Computed effects of paired edits in a nanobody against the insertion sequence accessory protein TnpB

The target was the IS66 family insertion sequence element accessory protein TnpB, possibly a single domain of it, with the sequence: MILSSAIRAYVYAEAVDMRKSIDALGQIVAMSMGLNPLSGHVFVFIARRRDKAKLLVWDRHGFWVLYKRLERGRFADPARLAGNGIAMSELVAWLDGIDLSRVKRLPAVTASMVA
The binder was a nanobody of 126 residues, and its starting sequence was: EVQLVESGGGLVQAGDSLRLSCTASGRTSSIFAMAWFRQAPGKEREFVSVILLLGGFTDYADSVRGRFSISADSAKNTVYLQMNSLKPEDTAVYYCAVDTDMGSPLIRSLGSYDHWGQGTQVTVSS

The predicted pose of the binder on its target:
Amino acid sequence: MILSSAIRAYVYAEAVDMRKSIDALGQIVAMSMGLNPLSGHVFVFIARRRDKAKLLVWDRHGFWVLYKRLERGRFADPARLAGNGIAMSELVAWLDGIDLSRVKRLPAVTASMVA
Amino acid sequence: EVQLVESGGGLVQAGDSLRLSCTASGRTSSIFAMAWFRQAPGKEREFVSVILLLGGFTDYADSVRGRFSISADSAKNTVYLQMNSLKPEDTAVYYCAVDTDMGSPLIRSLGSYDHWGQGTQVTVSS
Repeated sequence: MILSSAIRAYVYAEAVDMRKSIDALGQIVAMSMGLNPLSGHVFVFIARRRDKAKLLVWDRHGFWVLYKRLERGRFADPARLAGNGIAMSELVAWLDGIDLSRVKRLPAVTASMVA
Repeated sequence: EVQLVESGGGLVQAGDSLRLSCTASGRTSSIFAMAWFRQAPGKEREFVSVILLLGGFTDYADSVRGRFSISADSAKNTVYLQMNSLKPEDTAVYYCAVDTDMGSPLIRSLGSYDHWGQGTQVTVSS
């Protein structure tokens, strides 16, 4: 499993044709999302009908694409997840069909380190 | 450890083209991305374009998309910014920047770049 708690998932808000190549998906990350496709983070692309998703991941040697097709139902609307990225645990929940907008999270613990 | 020298700036008329160059020297093997930023008088420094040296992925600010083109020549450790259809609002000091830290996902952010050139002036008269 290449998933860890330090890796984040970035969801592209617009629908993507699932026939796009790795290079085309990477160019969307750079040009449309303004993000680094080689960062080792996960980039999530969703079909117009939200029944298919591709996850683009760089691993030091190359790109992986993880491709999931739902046989029933739809993934939650990607626009609600776009932005600052989500935790890998949240990505796994979303891929299982969980609506993250209704999930209560533990509060983050923050220490002030202002000098 | 990384030094950047920009060149190619100058005074041109609206509609003209200009090509900027940025040559890196020193520890260039650690460079992940090379970018152009610009700063007009009285304004904040803003993102213009970036190329990721591995894979050749590129990005552009909306204001220059379709008019500017970024490319790299790895044999010369040089990145170029081809600026076509120049407008008076493109007038600025153009800065080359490099990112030597592969961890940052934010390729448009000033804070992602750890080495900067001294800048080259581009002036576009109407």

The structures and outcomes below were all computed by a structure prediction model; none has been tested by experiment. Both chains are numbered sequentially, so binder positions do not follow an antibody numbering scheme.

The site on the target combined helix residues (Asp23, Gly26, Gln27, Ala30 and Met31), strand residues (Tyr10, Phe43, Trp58 and Phe63) and a loop running from Gly34 to Ser39, with His41 just beyond. Much of this surface was nonpolar, but it also offered the side chain of Gln27 and exposed backbone for hydrogen bonding. The binder met it with Phe32 from CDR1, a stretch of CDR2 around Phe57, and CDR3 from Met102 to Arg108. Each mutant carried two edits and was compared with the parent sequence, meaning the best design up to that point.

Owing to F32Y and F57L, the complex was predicted to weaken, and the parent sequence was kept. In the parent, binder Phe32 lay against target Asn36 and Leu38, while Phe57 in CDR2 was buried among Asp23, Gly26, Gln27, Pro37 and Phe63. Neither replacement could be placed with confidence. Losing the aromatic ring at 57 may have contributed, though the two edits were not separated.

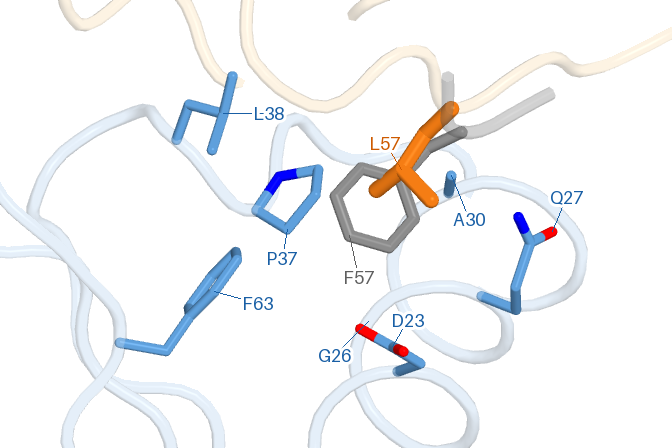
Close-up of F57L, with the old side chain in gray, the new one in orange and target residues including Asp23, Gln27, Pro37 and Phe63 in blue. Only one of the repeated predictions is pictured each time, with dashes for its possible hydrogen bonds; the text goes by what most predictions agree on, which may be fewer bonds.

Relative to the parent sequence, T58Y and L106S were predicted to make the binder a far better binder of the target, and both were carried forward. Thr58 in CDR2 had bonded to target Gln27 through both its backbone and its side chain. Tyr58 kept the backbone bond and laid its ring against Gln27. Position 106 in CDR3 made only slight contact with Gly34 and Leu35 in either form, and Arg65 lost its hydrogen bond to the backbone of Met31. The larger aromatic surface at 58 was a plausible source of the gain.

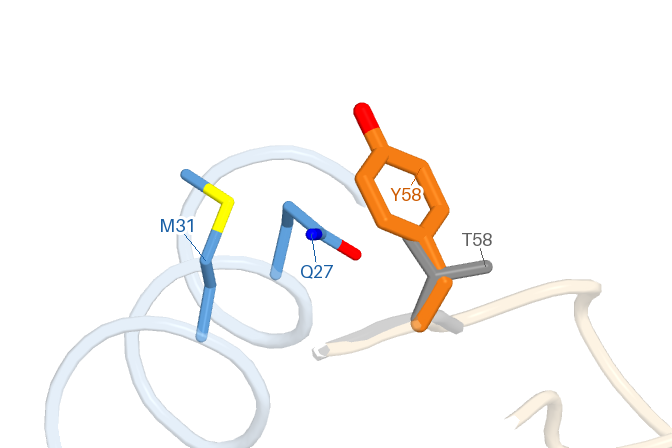
Close-up of T58Y beside target residues Gln27 and Met31.

The binder was next altered by Y58W and I107W, and its predicted grip on the target was thereby greatly loosened. The parent sequence stood. Ile107 in CDR3 had packed against target Ala30, Gly34, Leu35 and Asn36, with a backbone-to-backbone hydrogen bond to Gly34. No reliable placement emerged for either tryptophan. The bulk of tryptophan may have been too much for the space Ile107 filled.

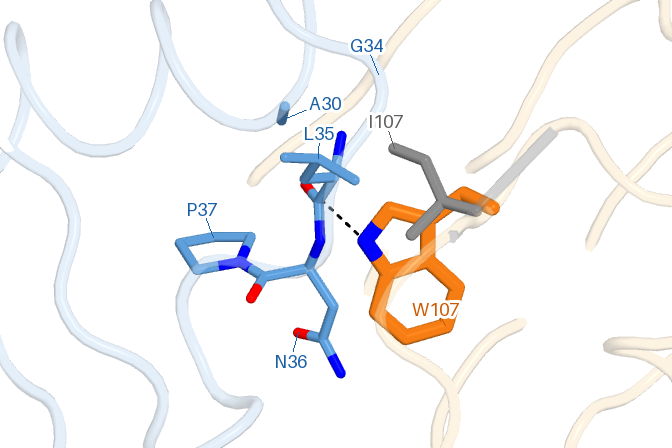
Close-up of I107W with target residues Ala30, Gly34, Leu35, Asn36 and Pro37.

The model suggested that F57W and Y58L left affinity for the target far lower than before, so neither was kept. These neighbors in CDR2 covered the target helix, Phe57 reaching Asp23, Gly26 and Phe63 as well as Gln27, which Tyr58 also touched. The positions of both new side chains were uncertain. One edit enlarged the ring at 57 and the other removed the ring at 58; either change may have hurt.

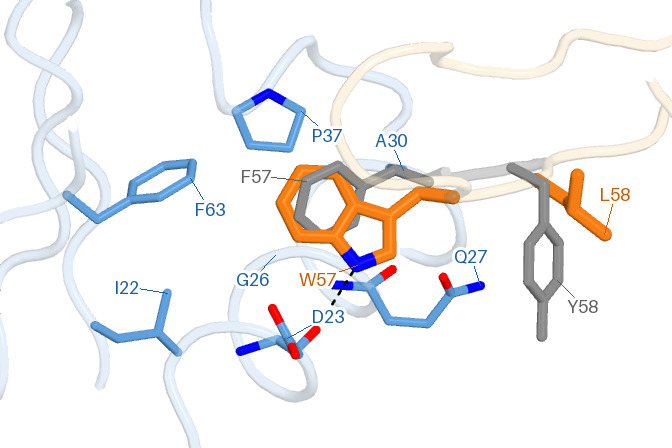
Close-up of F57W and Y58L with target residues including Asp23, Gly26, Gln27, Pro37 and Phe63.

Entry Y58P with M102F had a predicted effect that was strongly unfavorable for binding, and the parent sequence remained. Tyr58 had supplied a backbone bond and ring contact to target Gln27, whereas Met102 in CDR3 only grazed Asn36, Leu38 and Ser39. Neither new residue was modelled with confidence. Proline offers no aromatic ring, which may explain part of the loss.

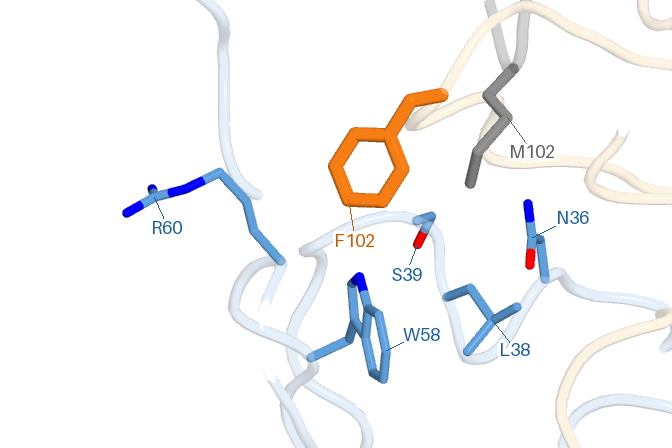
Close-up of M102F with target residues Asn36, Leu38, Ser39, Trp58 and Arg60.

The thing to know about G103S and P105I is that together they were predicted to strengthen the interaction with the target; both were carried forward. Position 103 in CDR3 had no steady contact before or after. Pro105 had touched target His41 and shared a backbone-to-backbone hydrogen bond with Asn36. Ile105 kept that bond and spread its contacts over Tyr10, Leu35, His41 and Phe43. Its larger nonpolar side chain probably suited this mostly nonpolar patch.

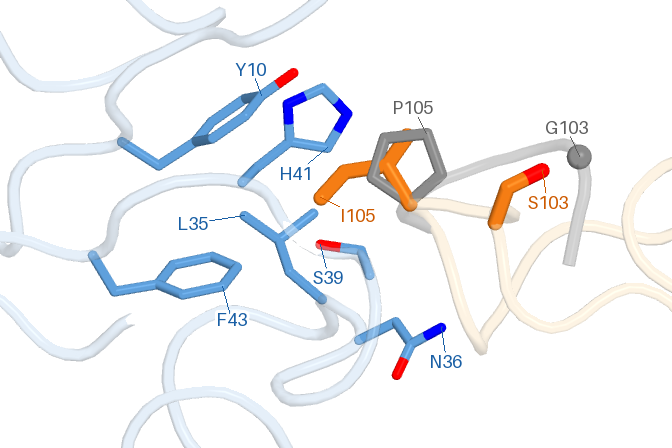
Close-up of P105I and G103S with target residues including Tyr10, Leu35, Asn36, His41 and Phe43.

Owing to L52M and Y58W, the complex was predicted to stay about as strong as before, and the parent sequence was retained. Leu52 in CDR2 rested on target Pro37, and Met52 added Asn36. Trp58 held the backbone bond and the contact with Gln27 while also reaching Met31. Both edits preserved the general character of the side chain, nonpolar at 52 and aromatic at 58, which may be why little changed.

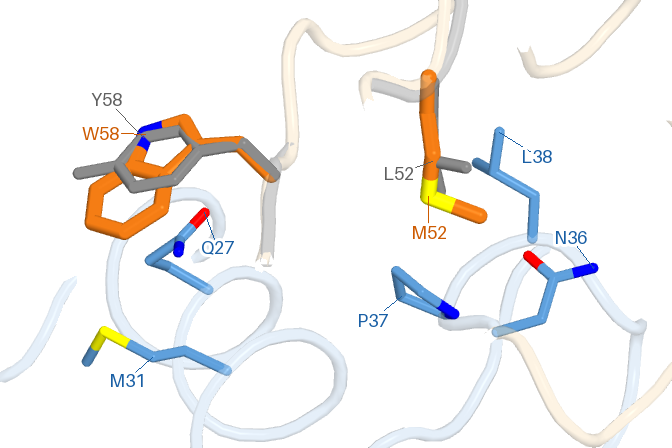
Close-up of Y58W and L52M with target residues Gln27, Met31, Asn36, Pro37 and Leu38.

Relative to the parent sequence, S104A and S106T were predicted to make the binder an equivalent binder of the target, and neither was adopted. Ser104 in CDR3 used its backbone, not its side chain, to bond with target Asn36, and Ala104 did the same. Position 106 still made only glancing contact with Gly34 and Leu35. Removing the hydroxyl at 104 therefore seemed to cost little.

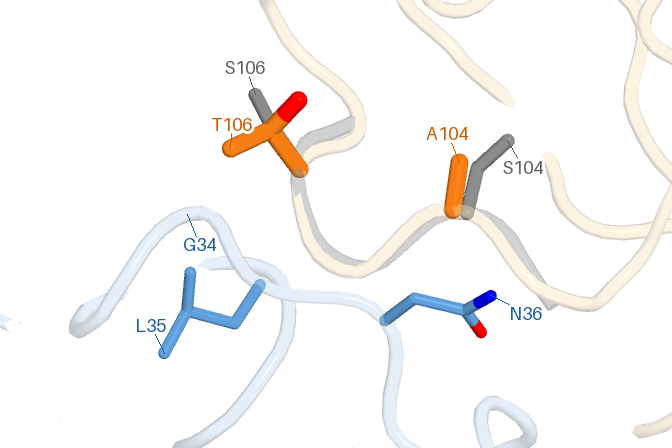
Close-up of S104A and S106T with target residues Gly34, Leu35 and Asn36.

The binder was then altered by Y58K and I105Y, and its predicted grip on the target was thereby greatly loosened. The parent sequence was unchanged. Lys58 kept the backbone bond to target Gln27 but lost the packing. Tyr105 kept its backbone bond to Asn36 and its contacts with Tyr10 and His41, but gave up Leu35 and Phe43. Exchanging a ring for a flexible charged chain at 58 may have been costly.

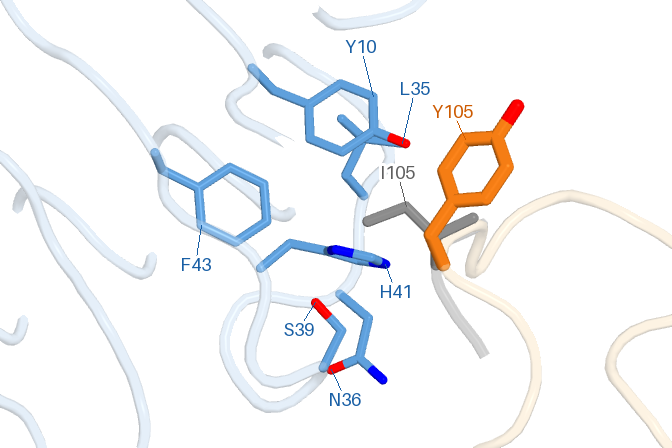
Close-up of I105Y with target residues including Tyr10, Leu35, Asn36, His41 and Phe43.

The model suggested that M102S and S106T left affinity for the target about where it was, and neither was carried forward. Met102 had by now formed a backbone hydrogen bond to target Asn36, and Ser102 preserved it. Thr106 grazed only Gly34, and the backbone bond between Ile107 and Gly34 disappeared. The bond kept at 102 did not depend on side chain type, consistent with the small effect.

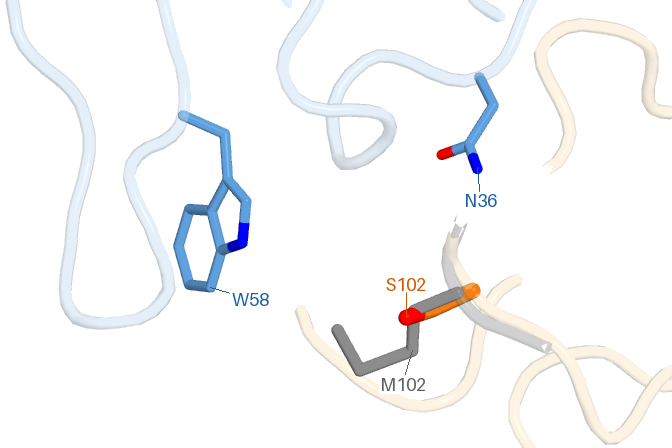
Close-up of M102S with target residues Asn36 and Trp58.

Entry L54G with D59T had a predicted effect that was unfavorable for binding, and the parent sequence was kept. Leu54 in CDR2 had packed against target Leu38 and Trp58; Gly54 only brushed Leu38. Thr59 retained the contacts of Asp59 with Ala30 and Met31 and added a side-chain hydrogen bond to the backbone of Met31. Binder Tyr60 also gained contact with Met31, while Ser104 lost its bond to Asn36. The missing nonpolar side chain at 54 may have outweighed the gains.

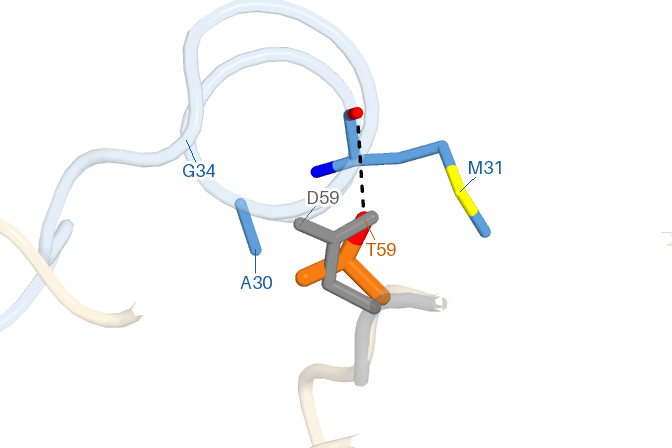
Close-up of D59T with target residues Ala30, Met31 and Gly34.

The thing to know about I105V and I107G is that together they were predicted to weaken the interaction with the target severely; neither was kept. Val105 held the backbone bond to target Asn36 but packed only on Tyr10. Gly107 barely met Gly34, losing Ala30, Leu35 and Asn36. New contacts, from Leu52 to Leu38 and from the Ser106 side chain to the backbone of Gly34, did not compensate. Less nonpolar surface at both positions was the likely problem.

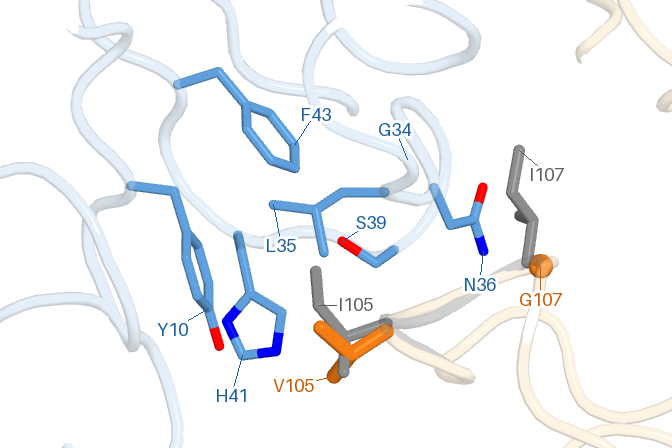
Close-up of I105V and I107G with target residues including Tyr10, Gly34, Leu35, Asn36 and Phe43.

Owing to D59S and M102I, the complex was predicted to strengthen, and both edits were carried forward. Asp59 in CDR2 had packed on target Ala30 and Met31. Ser59 stayed against Met31 and formed a side-chain hydrogen bond to the backbone of Ala30. Ile102 kept the backbone bond to Asn36 and added contact with Leu38. Binder Tyr60 and Arg65 also came to rest on Met31. Removing a negative charge beside nonpolar residues may have helped, but the edits were not tested apart.

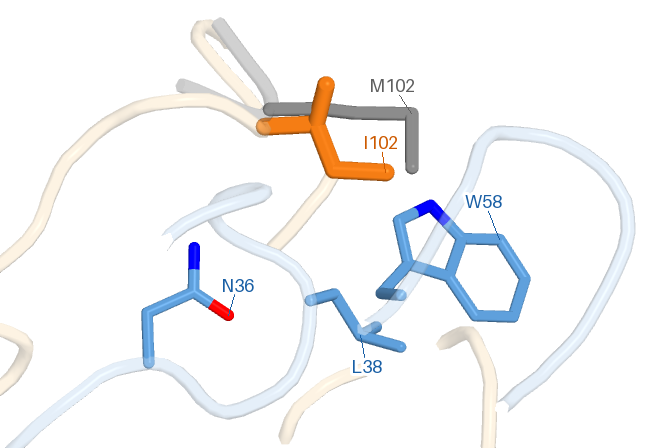
Close-up of M102I with target residues Asn36, Leu38 and Trp58.

Relative to the parent sequence, L52Y and Y58T were predicted to make the binder a far poorer binder of the target, and both were dropped. Tyr52 touched Asn36 and Leu38 on the target in addition to Pro37. Thr58 kept the backbone bond to Gln27 and added one from its side chain. These contacts alone do not explain so large a loss, although the missing ring at 58 may have played a part.

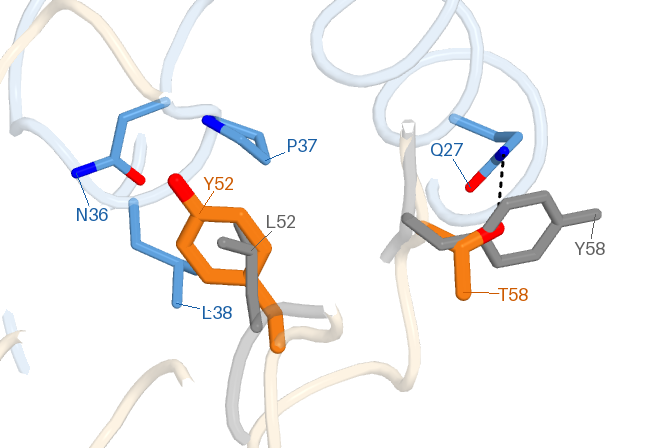
Close-up of Y58T and L52Y with target residues Gln27, Asn36, Pro37 and Leu38.

The binder was altered by F57L and Y58K, and its predicted grip on the target was thereby greatly loosened. The parent sequence stood. Leu57 held on to target Gly26 and Gln27 but lost Asp23, Pro37 and Phe63. Lys58 only skimmed Gln27, Ala30 and Met31, without the backbone bond. The loss of two neighboring aromatic rings was a likely cause.

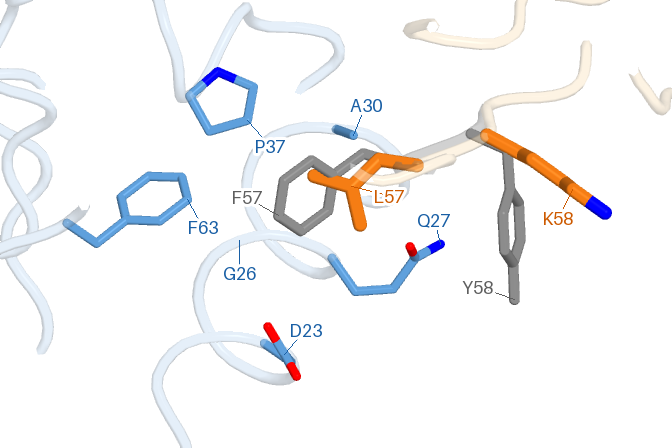
Close-up of F57L and Y58K with target residues including Asp23, Gly26, Gln27, Pro37 and Phe63.

The model suggested that I102L and I107F left affinity for the target lower than before, and neither was retained. Leu102 reproduced the contacts of Ile102 with target Asn36 and Leu38. Phe107 still packed on Ala30, Gly34, Leu35 and Asn36, but the backbone bond to Gly34 was gone. The larger, aromatic side chain at 107 may have fitted less well, though the contacts do not settle the matter.

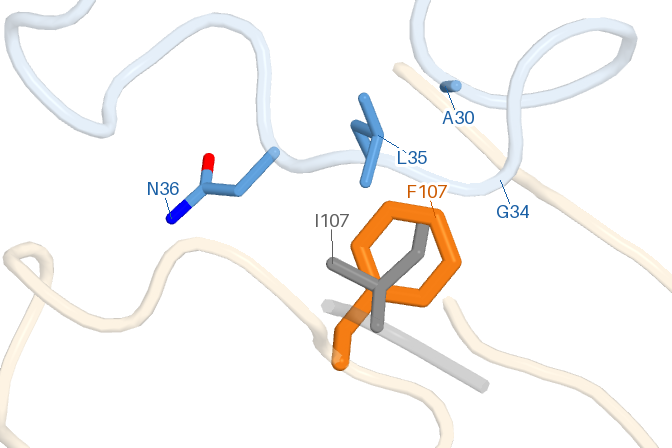
Close-up of I107F with target residues Ala30, Gly34, Leu35 and Asn36.

Entry F32D with S59Y had a predicted effect that was strongly unfavorable for binding, and the parent sequence remained. Asp32 lost all steady contact with the target, where Phe32 had covered Asn36 and Leu38. Tyr59 packed on Ala30 and Met31 but gave up the hydrogen bond to the Ala30 backbone. Arg108 also lost its contacts with Met31 and Gly34, as did Ile107 its bond to Gly34; Leu52 gained Leu38. A small charged side chain at 32 was a poor substitute for a nonpolar ring.

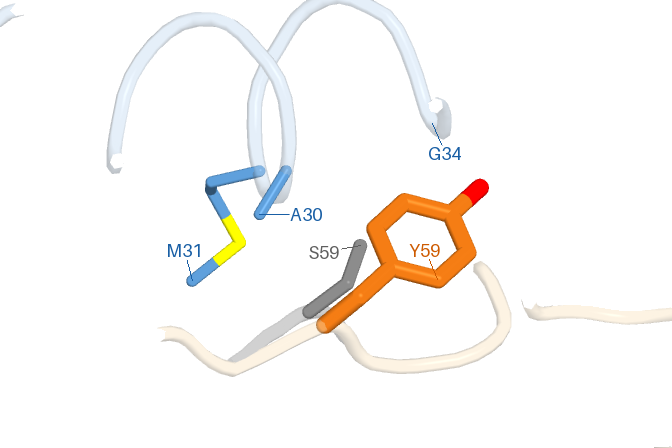
Close-up of S59Y with target residues Ala30, Met31 and Gly34.

The thing to know about L54M and F57S is that together they were predicted to weaken the interaction with the target; neither was kept. Met54 still packed on target Leu38 and Trp58. Ser57 only grazed Gly26, Gln27, Ala30 and Pro37, and lost Asp23 and Phe63. Contact with Leu38 passed from Phe32 to Leu52. The small polar side chain at 57 probably left much of the nonpolar surface uncovered.

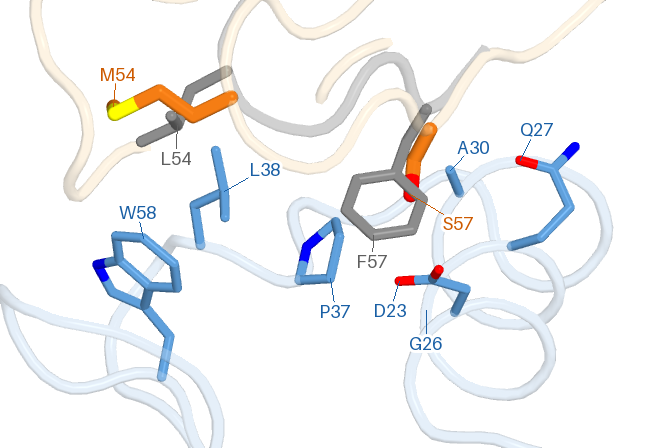
Close-up of F57S and L54M with target residues including Gly26, Gln27, Pro37, Leu38 and Trp58.

The overall best design therefore carried T58Y, D59S, M102I, G103S, P105I and L106S, and was predicted to bind far better than the starting design: EVQLVESGGGLVQAGDSLRLSCTASGRTSSIFAMAWFRQAPGKEREFVSVILLLGGFYSYADSVRGRFSISADSAKNTVYLQMNSLKPEDTAVYYCAVDTDISSISIRSLGSYDHWGQGTQVTVSS

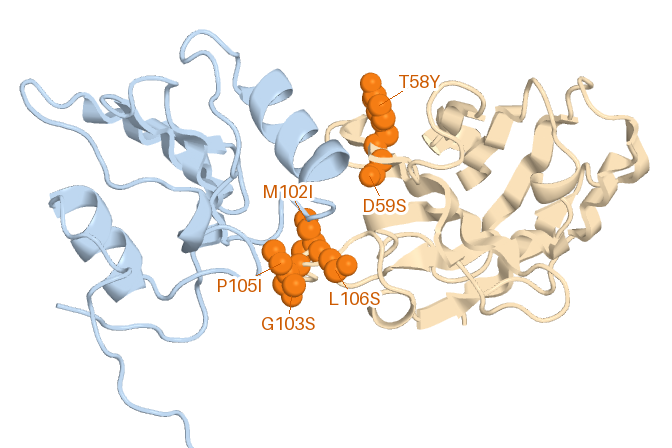
The whole final complex, with the target in pale blue, the binder in pale orange and the side chains that differ from the start as orange spheres.

Taken together, the predictions favor a binder that covers the target's nonpolar surface closely and also bonds to its exposed backbone. Position 57 appears to want phenylalanine against the helix and Phe63: leucine, tryptophan and serine all accompanied losses. Position 58 favors an aromatic ring on Gln27. Tyrosine came with a large gain and tryptophan was tolerated once, while threonine, leucine, proline and lysine all appeared in much weaker mutants. Phenylalanine at 32 and leucine at 54 look worth keeping, though their replacements were never tested alone.

In CDR3, isoleucine is favored at 105, near Tyr10 and Phe43, and at 107, near Ala30 and Leu35. Larger aromatic or smaller side chains there accompanied losses, always beside a second edit. Positions 102 and 104 mainly supply backbone bonds to Asn36, so their side chains seem more flexible, with isoleucine at 102 part of a favorable pair. Serine at 59 was also part of that pair. Position 106 tolerated serine or threonine. The main things to avoid are charge at 32 or 58, lost nonpolar bulk at 54, 57 or 107, and the assumption that more contacts always mean a better predicted binder.